A nanobody against a bacterial plasmid stabilization protein

The target is a bacterial plasmid stabilization protein, possibly just one domain of it: MRLQWSGKALSDLVRLHEFLAAVNKPAAARVVKSLTAATAGLIANPRIGEKREEFEPGEVRRILVGQYEMRYEIVESTVYVLRLWHTREER

The binder starts as this nanobody: QVQLQESGGGSVQPGGSLTLSCAASGYNSRFYNMGWFRQAPGKENEGVAAISDSGDLTTYADSVKGRFTISRDNAKDTVYLRMNSLKPEDTAIYYCASFRLGTYYGKGRTYWGQGTQVTVSS

Here is the predicted structure of the unmutated complex.
């Protein structure tokens, strides 16, 4: 299993980090570490996330990592991180 | 002309409460994150609290969590900081800030207010 980040997911990660880092840099660092570490779990068990049937035929799933949601797609042997949100954000 | 105007500062005893306000004008504040920063004499500027443009997300410095609450009213272009259980170490000039992160299509931007003094002393 390979892991790739979409440009939008990387932009989401930067956005989430910079908002926290404006006030609480240690918390910002911990959140980025948690989100990136969660991707190792996806490589080991890609289908642990909740399937999002509205994206079919694409196999899109989501997981929760603390107060954050990660949306990803499985295509052949690759996990593509698509988006990140805080659970309080409107999607 | 962009203006951030703080108000609500003053002197209180330890354990007291104050609410700071910051009125934004001269730009569309609804597209900006807003925050409070403070500087005590001889110390560096530190972040206190921030709230996202929509108001959905808040974050706090560890030293103020559970005591301070940030909120905003986008209809009034105003951000608030409710400060409870004030301690002498909260004594500082408090600055309102309005900030937007850079994107592929544009640079980030930060506007600062003039500051309001908060003094907590026995």
């Amino acid at each position: 299993m390979r892991l790739q980040w979409s440009g939008k997911a990387l932009s989401d990660l930067v956005r989430l980090h910079e908002f926290l880092a404006a006030v609480n840099k240690p918390a910002a660092a911990r959140v980025v570490k948690s989100l990136t570490a969660a991707t190792a779990g996806l490589i080991a068990n890609p289908r642990i996330g909740e399937k999002r049937e509205e994206f079919e035929p694409g196999e899109v799933r989501r997981i929760l990592v603390g107060q954050y949601e990660m949306r990803y797609e499985i295509v052949e042997s690759t996990v593509y991180v698509l988006r990140l949100w805080h659970t309080r954000e409107e999607r | 002309q962009v203006q951030l105007q703080e108000s609500g500062g003053g002197s209180v005893q330890p354990g007291g409460s104050l609410t700071l306000s910051c009125a934004a004008s001269g730009y569309n504040s609804r597209f900006y994150n807003m925050g409070w920063f403070r500087q005590a004499p001889g110390k560096e500027n530190e972040g206190v609290a921030a709230i996202s443009d929509s108001g959905d997300l808040t974050t706090y410095a560890d030293s103020v969590k559970g005591r301070f609450t940030i909120s905003r009213d986008n209809a009034k272009d105003t951000v608030y900081l409710r400060m409870n259980s004030l301690k002498p170490e909260d004594t500082a000039i408090y600055y309102c800030a309005s900030f937007r992160l850079g994107t592929y299509y544009g640079k980030g931007r930060t506007y600062w207010g003039q500051g309001t003094q908060v003094t907590v002393s026995s």

The site is a helical stretch of the target around Phe19, together with Asn24 just beyond it, His86 on a strand and Glu89 in a loop. The nanobody's Asn33, Ala50, Ser52, Leu57 and Thr59 surround Phe19, while Phe99 and Leu101 in CDR3 rest on the same helix. Residues are numbered sequentially along each chain, without an antibody scheme.

All structures and binding effects described here are predictions, and none has been measured. Each mutant is built on the baseline, the best design so far, and compared with it. Replacements are always in the nanobody.

What does p.Thr59Val do in CDR2? Predicted affinity increases, and this mutant becomes the baseline. Valine touches the same target residues as threonine: Phe19, Leu20 and Val23. The two side chains are similar in shape, but valine has a methyl in place of the hydroxyl, which probably suits this greasy patch. The gain comes even though the binder's Lys65 now lies near another positive charge, the target's Arg30.

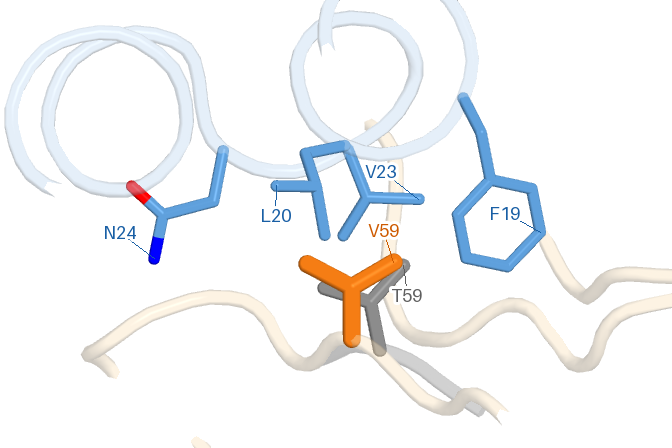
The replacement p.Thr59Val, old side chain in gray and new in orange, with target Phe19, Leu20, Val23 and Asn24 in blue. Only one of the repeated predictions is pictured each time, with dashes for its possible hydrogen bonds; the text counts only contacts that most of the models share.

How does p.Ile51Asn fare in the same loop? It is far inferior by the score. Ile51 only grazes the target's Phe19, while asparagine makes no lasting contact and the binder shifts position. So small a contact hardly explains the loss, and isoleucine may instead be supporting CDR2 from within.

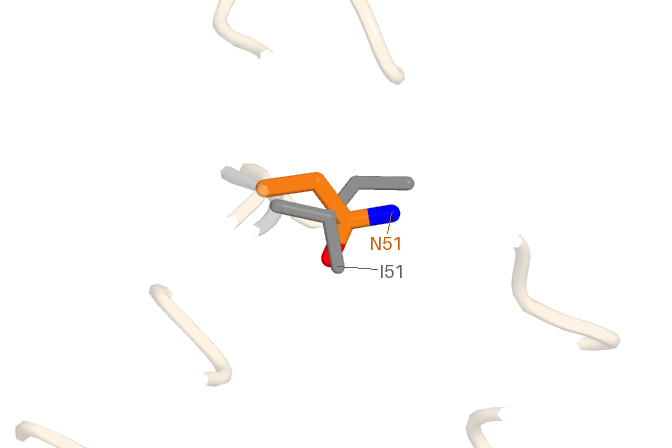
The replacement p.Ile51Asn, with the old binder laid onto the new pose and no target residue close enough to draw.

What happens when p.Ser52Gly, p.Asp56Glu, p.Thr58Gly and p.Val59Ala come together? Predicted affinity decreases sharply, and no reliable binding arrangement emerges. In the baseline, Ser52, Val59 and, faintly, Thr58 touch the target's Phe19, while Asp56 has a backbone hydrogen bond with its His86. Trimming three side chains and adding two glycines could thin the packing and loosen CDR2, though no single replacement can be blamed.

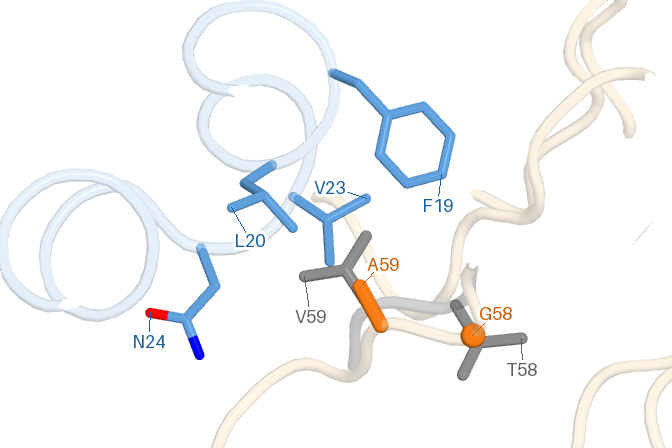
The replacements p.Val59Ala and p.Thr58Gly, laid onto the earlier pose beside target Phe19, Leu20, Val23 and Asn24.

What about p.Tyr105Arg in CDR3? The mutant is far inferior by the score and docks differently. Neither tyrosine nor arginine holds a steady contact with the target here, so the contacts leave this result unexplained.

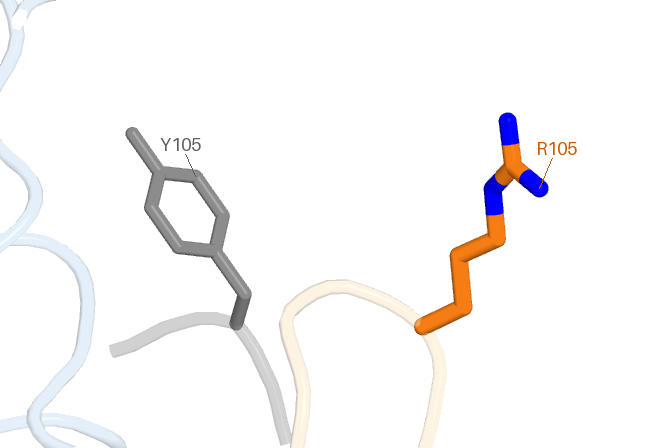
The replacement p.Tyr105Arg, with the old binder laid onto the new pose and no target residue within drawing range.

How does CDR2 respond to p.Leu57Phe? Predicted affinity decreases steeply, and the binder's placement becomes uncertain. Leu57 fits against three rings on the target: Phe19, Tyr68 and His86. Phenylalanine is also hydrophobic, but its larger, rigid ring may not fit among them.

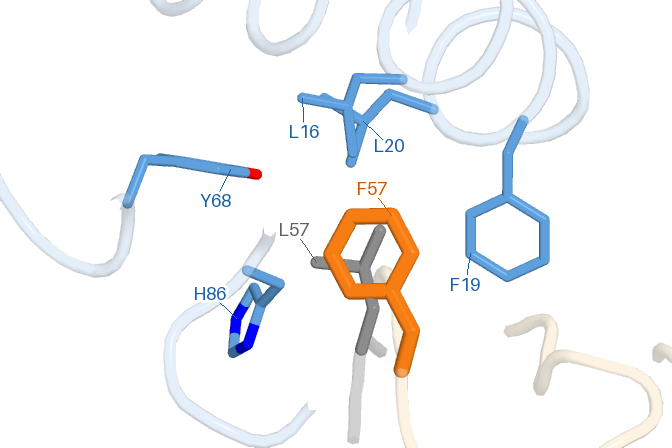
The replacement p.Leu57Phe near target Leu16, Phe19, Leu20, Tyr68 and His86.

What comes of combining p.Ile51Phe, p.Asp56Pro, p.Phe99Arg and p.Leu101Ala? This mutant is far inferior by the score, with no dependable model of the complex. Alanine shortens the side chain that lay against the target's Glu18, and arginine puts a charge where Phe99 brushed its Phe19. The other two replacements alter CDR2 at positions that touched the target's Phe19 and His86. Any of the four could contribute.

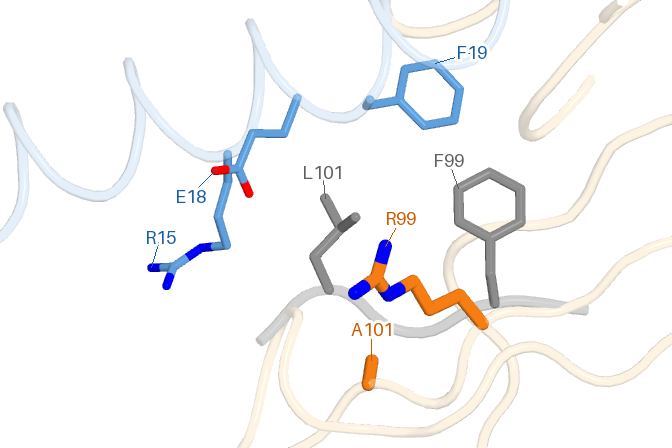
The replacements p.Leu101Ala and p.Phe99Arg, laid onto the earlier pose near target Arg15, Glu18 and Phe19.

And p.Asn28Asp, p.Leu57Ile, p.Val59Thr and p.Arg109Glu together? Predicted affinity decreases greatly, and the docking is unresolved. Positions 57 and 59 both adjoin the target's Phe19, and restoring Thr59 undoes the earlier gain. Asn28 and Arg109 have no steady contacts, although replacing them makes the binder more negative. The mutant gives no verdict on any one replacement.

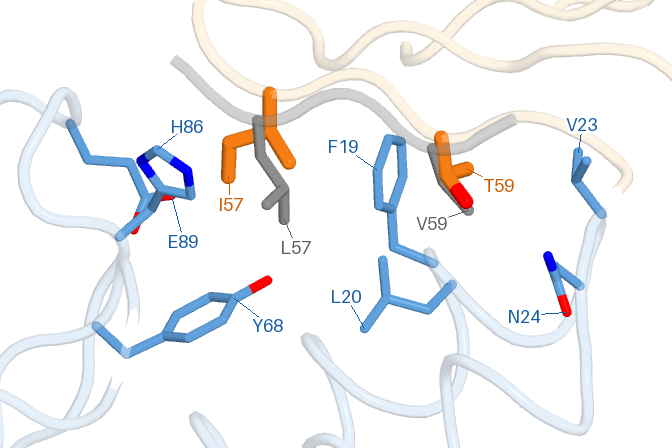
The replacements p.Val59Thr and p.Leu57Ile with target Phe19, Leu20, Val23, Tyr68 and His86.

What is the effect of p.Ser52Thr alone? It is far inferior by the score, leaving no trustworthy pose. Ser52 sits against the target's Phe19. Threonine adds only a methyl, but it branches right next to the backbone, where room may be scarce.

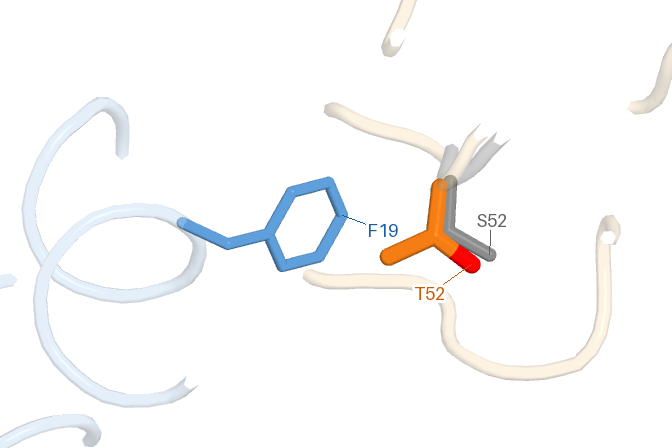
The replacement p.Ser52Thr, laid onto the earlier pose beside target Phe19.

How does p.Ala50Ile turn out? Predicted affinity decreases markedly, and the complex cannot be modelled with confidence. Alanine's lone methyl already reaches the target's Phe19, so isoleucine probably takes up space that the ring needs.

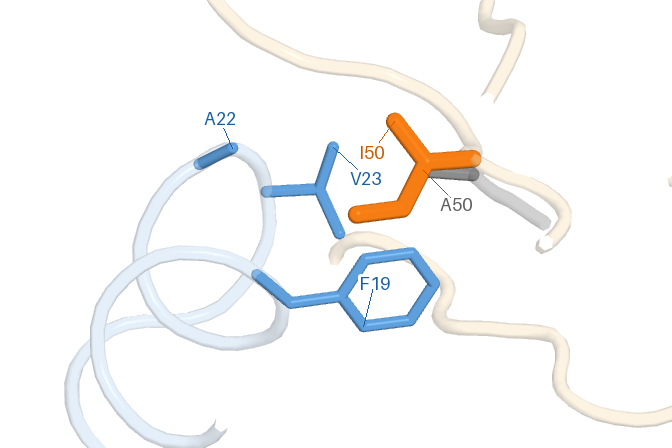
The replacement p.Ala50Ile near target Phe19, Ala22 and Val23.

Where does p.Leu57Tyr lead? The mutant is far inferior by the score and finds no convincing placement. Like phenylalanine, tyrosine puts a ring where leucine met the target's Phe19, Tyr68 and His86. Two isolated aromatic replacements now suggest that this space prefers an aliphatic side chain.

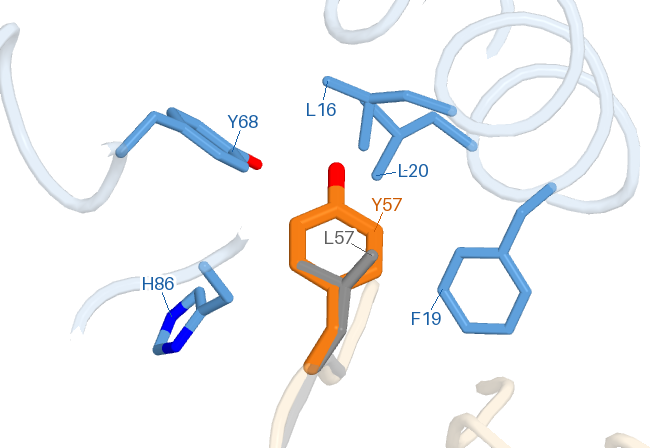
The replacement p.Leu57Tyr, laid onto the earlier pose with target Phe19, Tyr68 and His86.

What does p.Ile51Met bring? Predicted affinity decreases sharply, again without a reliable pose. Ile51 has only slight contact with the target's Phe19, yet even a hydrophobic substitute fares poorly. Taken with the asparagine result, this suggests that isoleucine's branched shape helps set the loop.

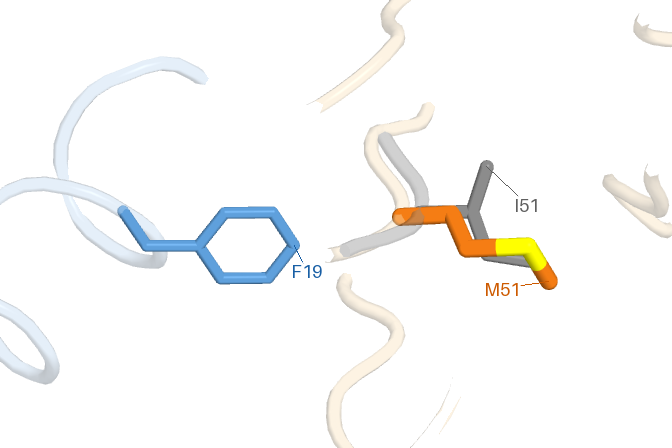
The replacement p.Ile51Met, laid onto the earlier pose near target Phe19.

How does CDR3 take p.Phe99Asn? It is inferior by the score. Asparagine actually lies more fully against the target's Phe19 than phenylalanine does, but the binder docks differently. A large ring here may help position CDR3, and closer contact at one residue need not improve the whole interface.

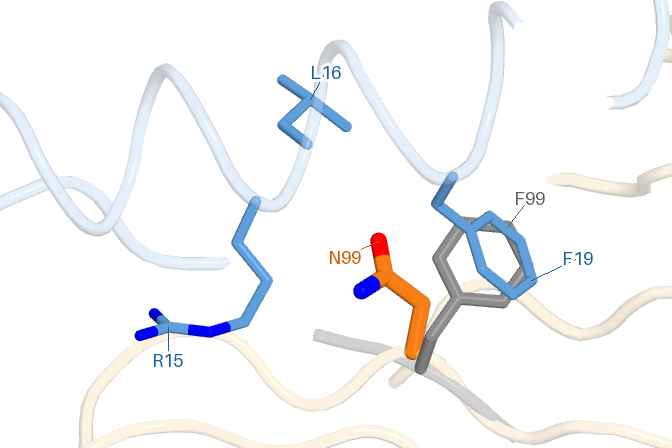
The replacement p.Phe99Asn, with the old binder laid onto the new pose near target Arg15, Leu16 and Phe19.

What follows from p.Ser52Tyr, p.Val59Thr, p.Thr103Ser and p.Lys107Pro? Predicted affinity decreases steeply, and no clear binding mode remains. Tyrosine could crowd the target's Phe19, and threonine returns a hydroxyl to its hydrophobic patch. Thr103 and Lys107 have no stable contacts, but changing them could reshape CDR3. These effects cannot be separated.

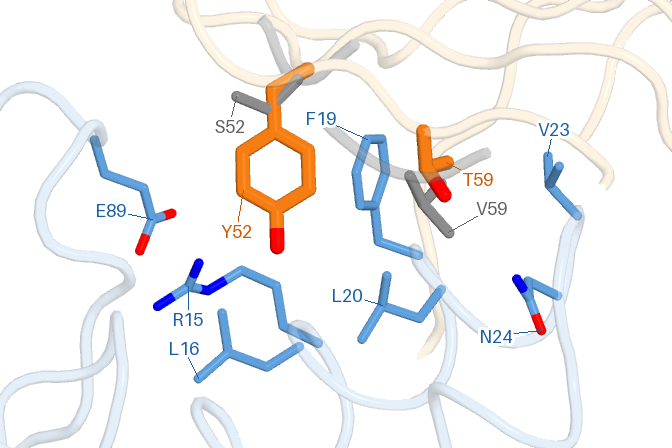
The replacements p.Val59Thr and p.Ser52Tyr around target Phe19, Leu20 and Val23.

What about p.Ser52Asn, p.Ser54Leu, p.Phe99Trp and p.Tyr104Leu? The mutant is superior by the score, and all four are carried into the new baseline. Asn52 keeps serine's contact with the target's Phe19. Trp99 rests on the target's Ala22, where Phe99 only skimmed Phe19, and the binder's Gly102 gains a backbone hydrogen bond with the target's Glu18. Positions 54 and 104 make no steady contact before or after.

CDR3 may be better seated on the helix, although the credit belongs to the group. The binder's Lys65 is no longer close to the target's Arg30, but its Asp56 now approaches the target's Glu89, pairing two negative charges.

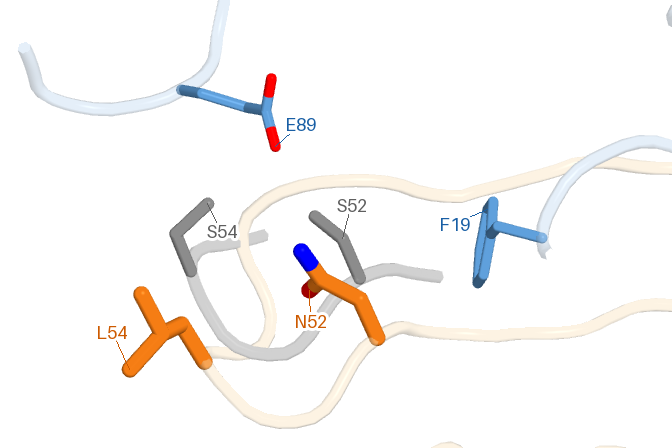
The replacements p.Ser52Asn and p.Ser54Leu with target Phe19 and Glu89.

How do p.Asp56Ser, p.Leu57Ile, p.Leu101Pro and p.Arg109Pro work together? Predicted affinity increases, making this the baseline. Ser56 removes the negative charge beside the target's Glu89 and hydrogen bonds to the backbone of its Arg88. Ile57 keeps leucine's contacts with the target's Phe19, His86 and Glu89 and adds Arg88. Pro101 lies on the target's Arg15 as leucine did, and position 109 stays clear of the target.

Elsewhere, the binder's Leu54 reaches the target's Glu89 and Glu90, and its Thr103 gains a backbone hydrogen bond with Glu18. Charge relief and a stiffer CDR3 are both plausible causes. Ile57 also appeared in a much poorer mutant, so its own contribution is uncertain.

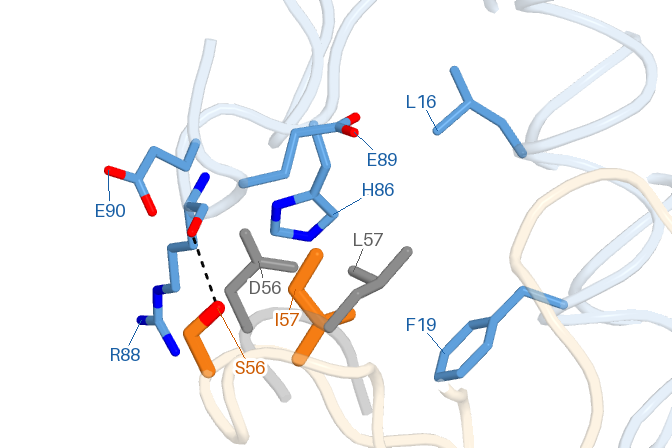
The replacements p.Leu57Ile and p.Asp56Ser with target Phe19, His86, Arg88 and Glu89.

What does p.Asp53Pro do in CDR2? It is superior by the score and joins the baseline. Neither residue touches the target steadily. The binder's Tyr105 gains contact with the target's His17, while Leu54 lets go of the target's Glu89 and Glu90. The effect seems indirect, perhaps arising from a more rigid loop or one fewer negative charge.

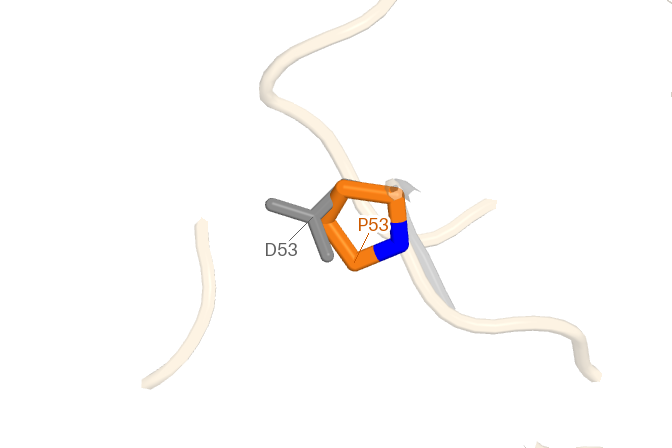
The replacement p.Asp53Pro, with no target residue near enough to draw.

What is the result of p.Ile57Val, p.Arg100Gln, p.Pro101Val and p.Gly102His? Predicted affinity decreases, so the baseline stands. Val57 and Val101 keep their predecessors' partners, and Ser56 gains packing against the target's Arg88. However, Gln100 loses arginine's light contact with the target's Glu18, and His102 merely brushes its Arg15. The backbone hydrogen bonds linking binder positions 102, 103 and 104 to Glu18 all vanish. Glycine may permit a turn that histidine cannot, though that replacement is not tested alone.

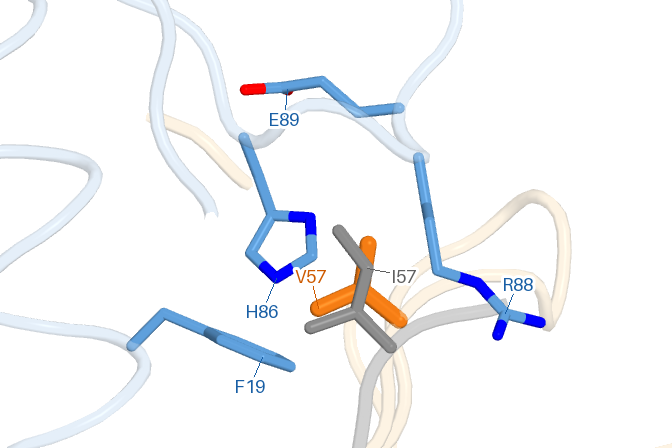
The replacement p.Ile57Val with target Phe19, His86, Arg88 and Glu89.

How do p.Ala50Ser, p.Trp99Tyr, p.Arg100Gln and p.Leu104Ile compare? The mutant is far inferior by the score. Ser50 still meets the target's Phe19, but CDR3 loses much of its hold. Tyr99 lacks tryptophan's hydrogen bond to the target's Glu18 and only grazes its Ala22. Ile104 loses leucine's contacts with both, and Gln100 no longer reaches Glu18. The binder's Gly102 and Thr103 lose their bonds to Glu18 too, and Pro101 leaves the target's Arg15. A new contact between Leu54 and the target's Glu90 evidently cannot compensate.

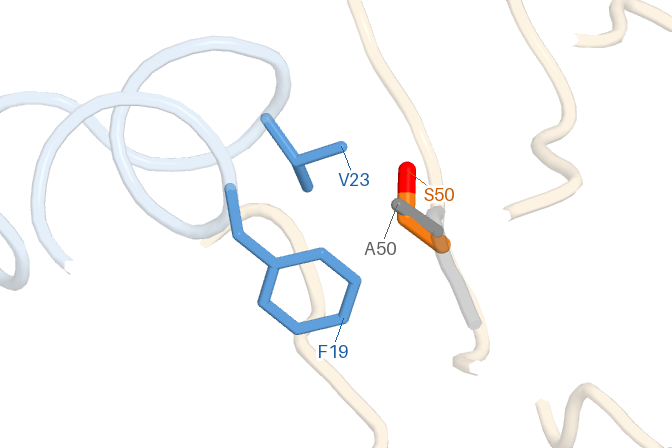
The replacement p.Ala50Ser near target Phe19 and Val23.

The best design overall is the baseline reached with p.Asp53Pro. It is far superior to the start by the score, and its interface is predicted with confidence: QVQLQESGGGSVQPGGSLTLSCAASGYNSRFYNMGWFRQAPGKENEGVAAINPLGSITVYADSVKGRFTISRDNAKDTVYLRMNSLKPEDTAIYYCASWRPGTLYGKGPTYWGQGTQVTVSS

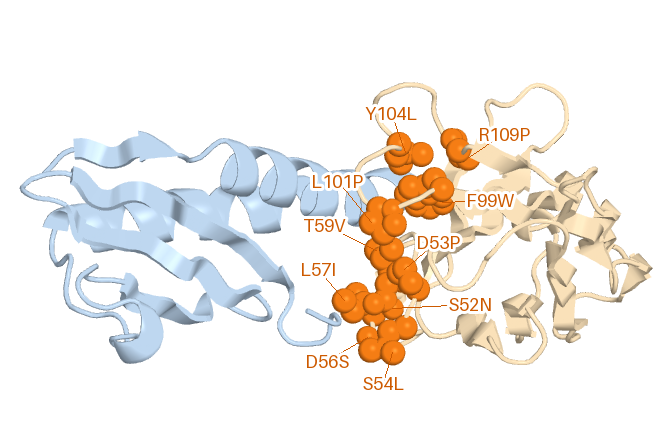
The final complex, target in pale blue and binder in pale orange, with side chains that differ from the start as orange spheres.

The predictions favor a close fit around the target's Phe19. The binder supplies it with Asn33, a small Ala50, a compact Asn52, an aliphatic Ile57 and a hydrophobic Val59, which also covers the target's Leu20 and Val23. At the edges, the binder's Tyr60 and Asp62 hydrogen bond with the target's Asn24, and a neutral Ser56 suits the target loop carrying Arg88 and Glu89.

The target's Glu18 is the other anchor. The favored CDR3 hydrogen bonds to it through Trp99 and through backbone bonds involving Gly102, Thr103 and Leu104. Around it, Trp99 and Leu104 cover the target's Ala22, Pro101 its Arg15, and Tyr105 its Val14 and His17.

The predictions argue against bulk at binder position 50, threonine at 52, aromatic rings at 57, asparagine at 99, and CDR3 changes that release the target's Glu18. They also favor keeping Ile51 and Tyr105 and adopting Pro53, all cases where a residue with little or no direct contact at the time of testing changes the outcome.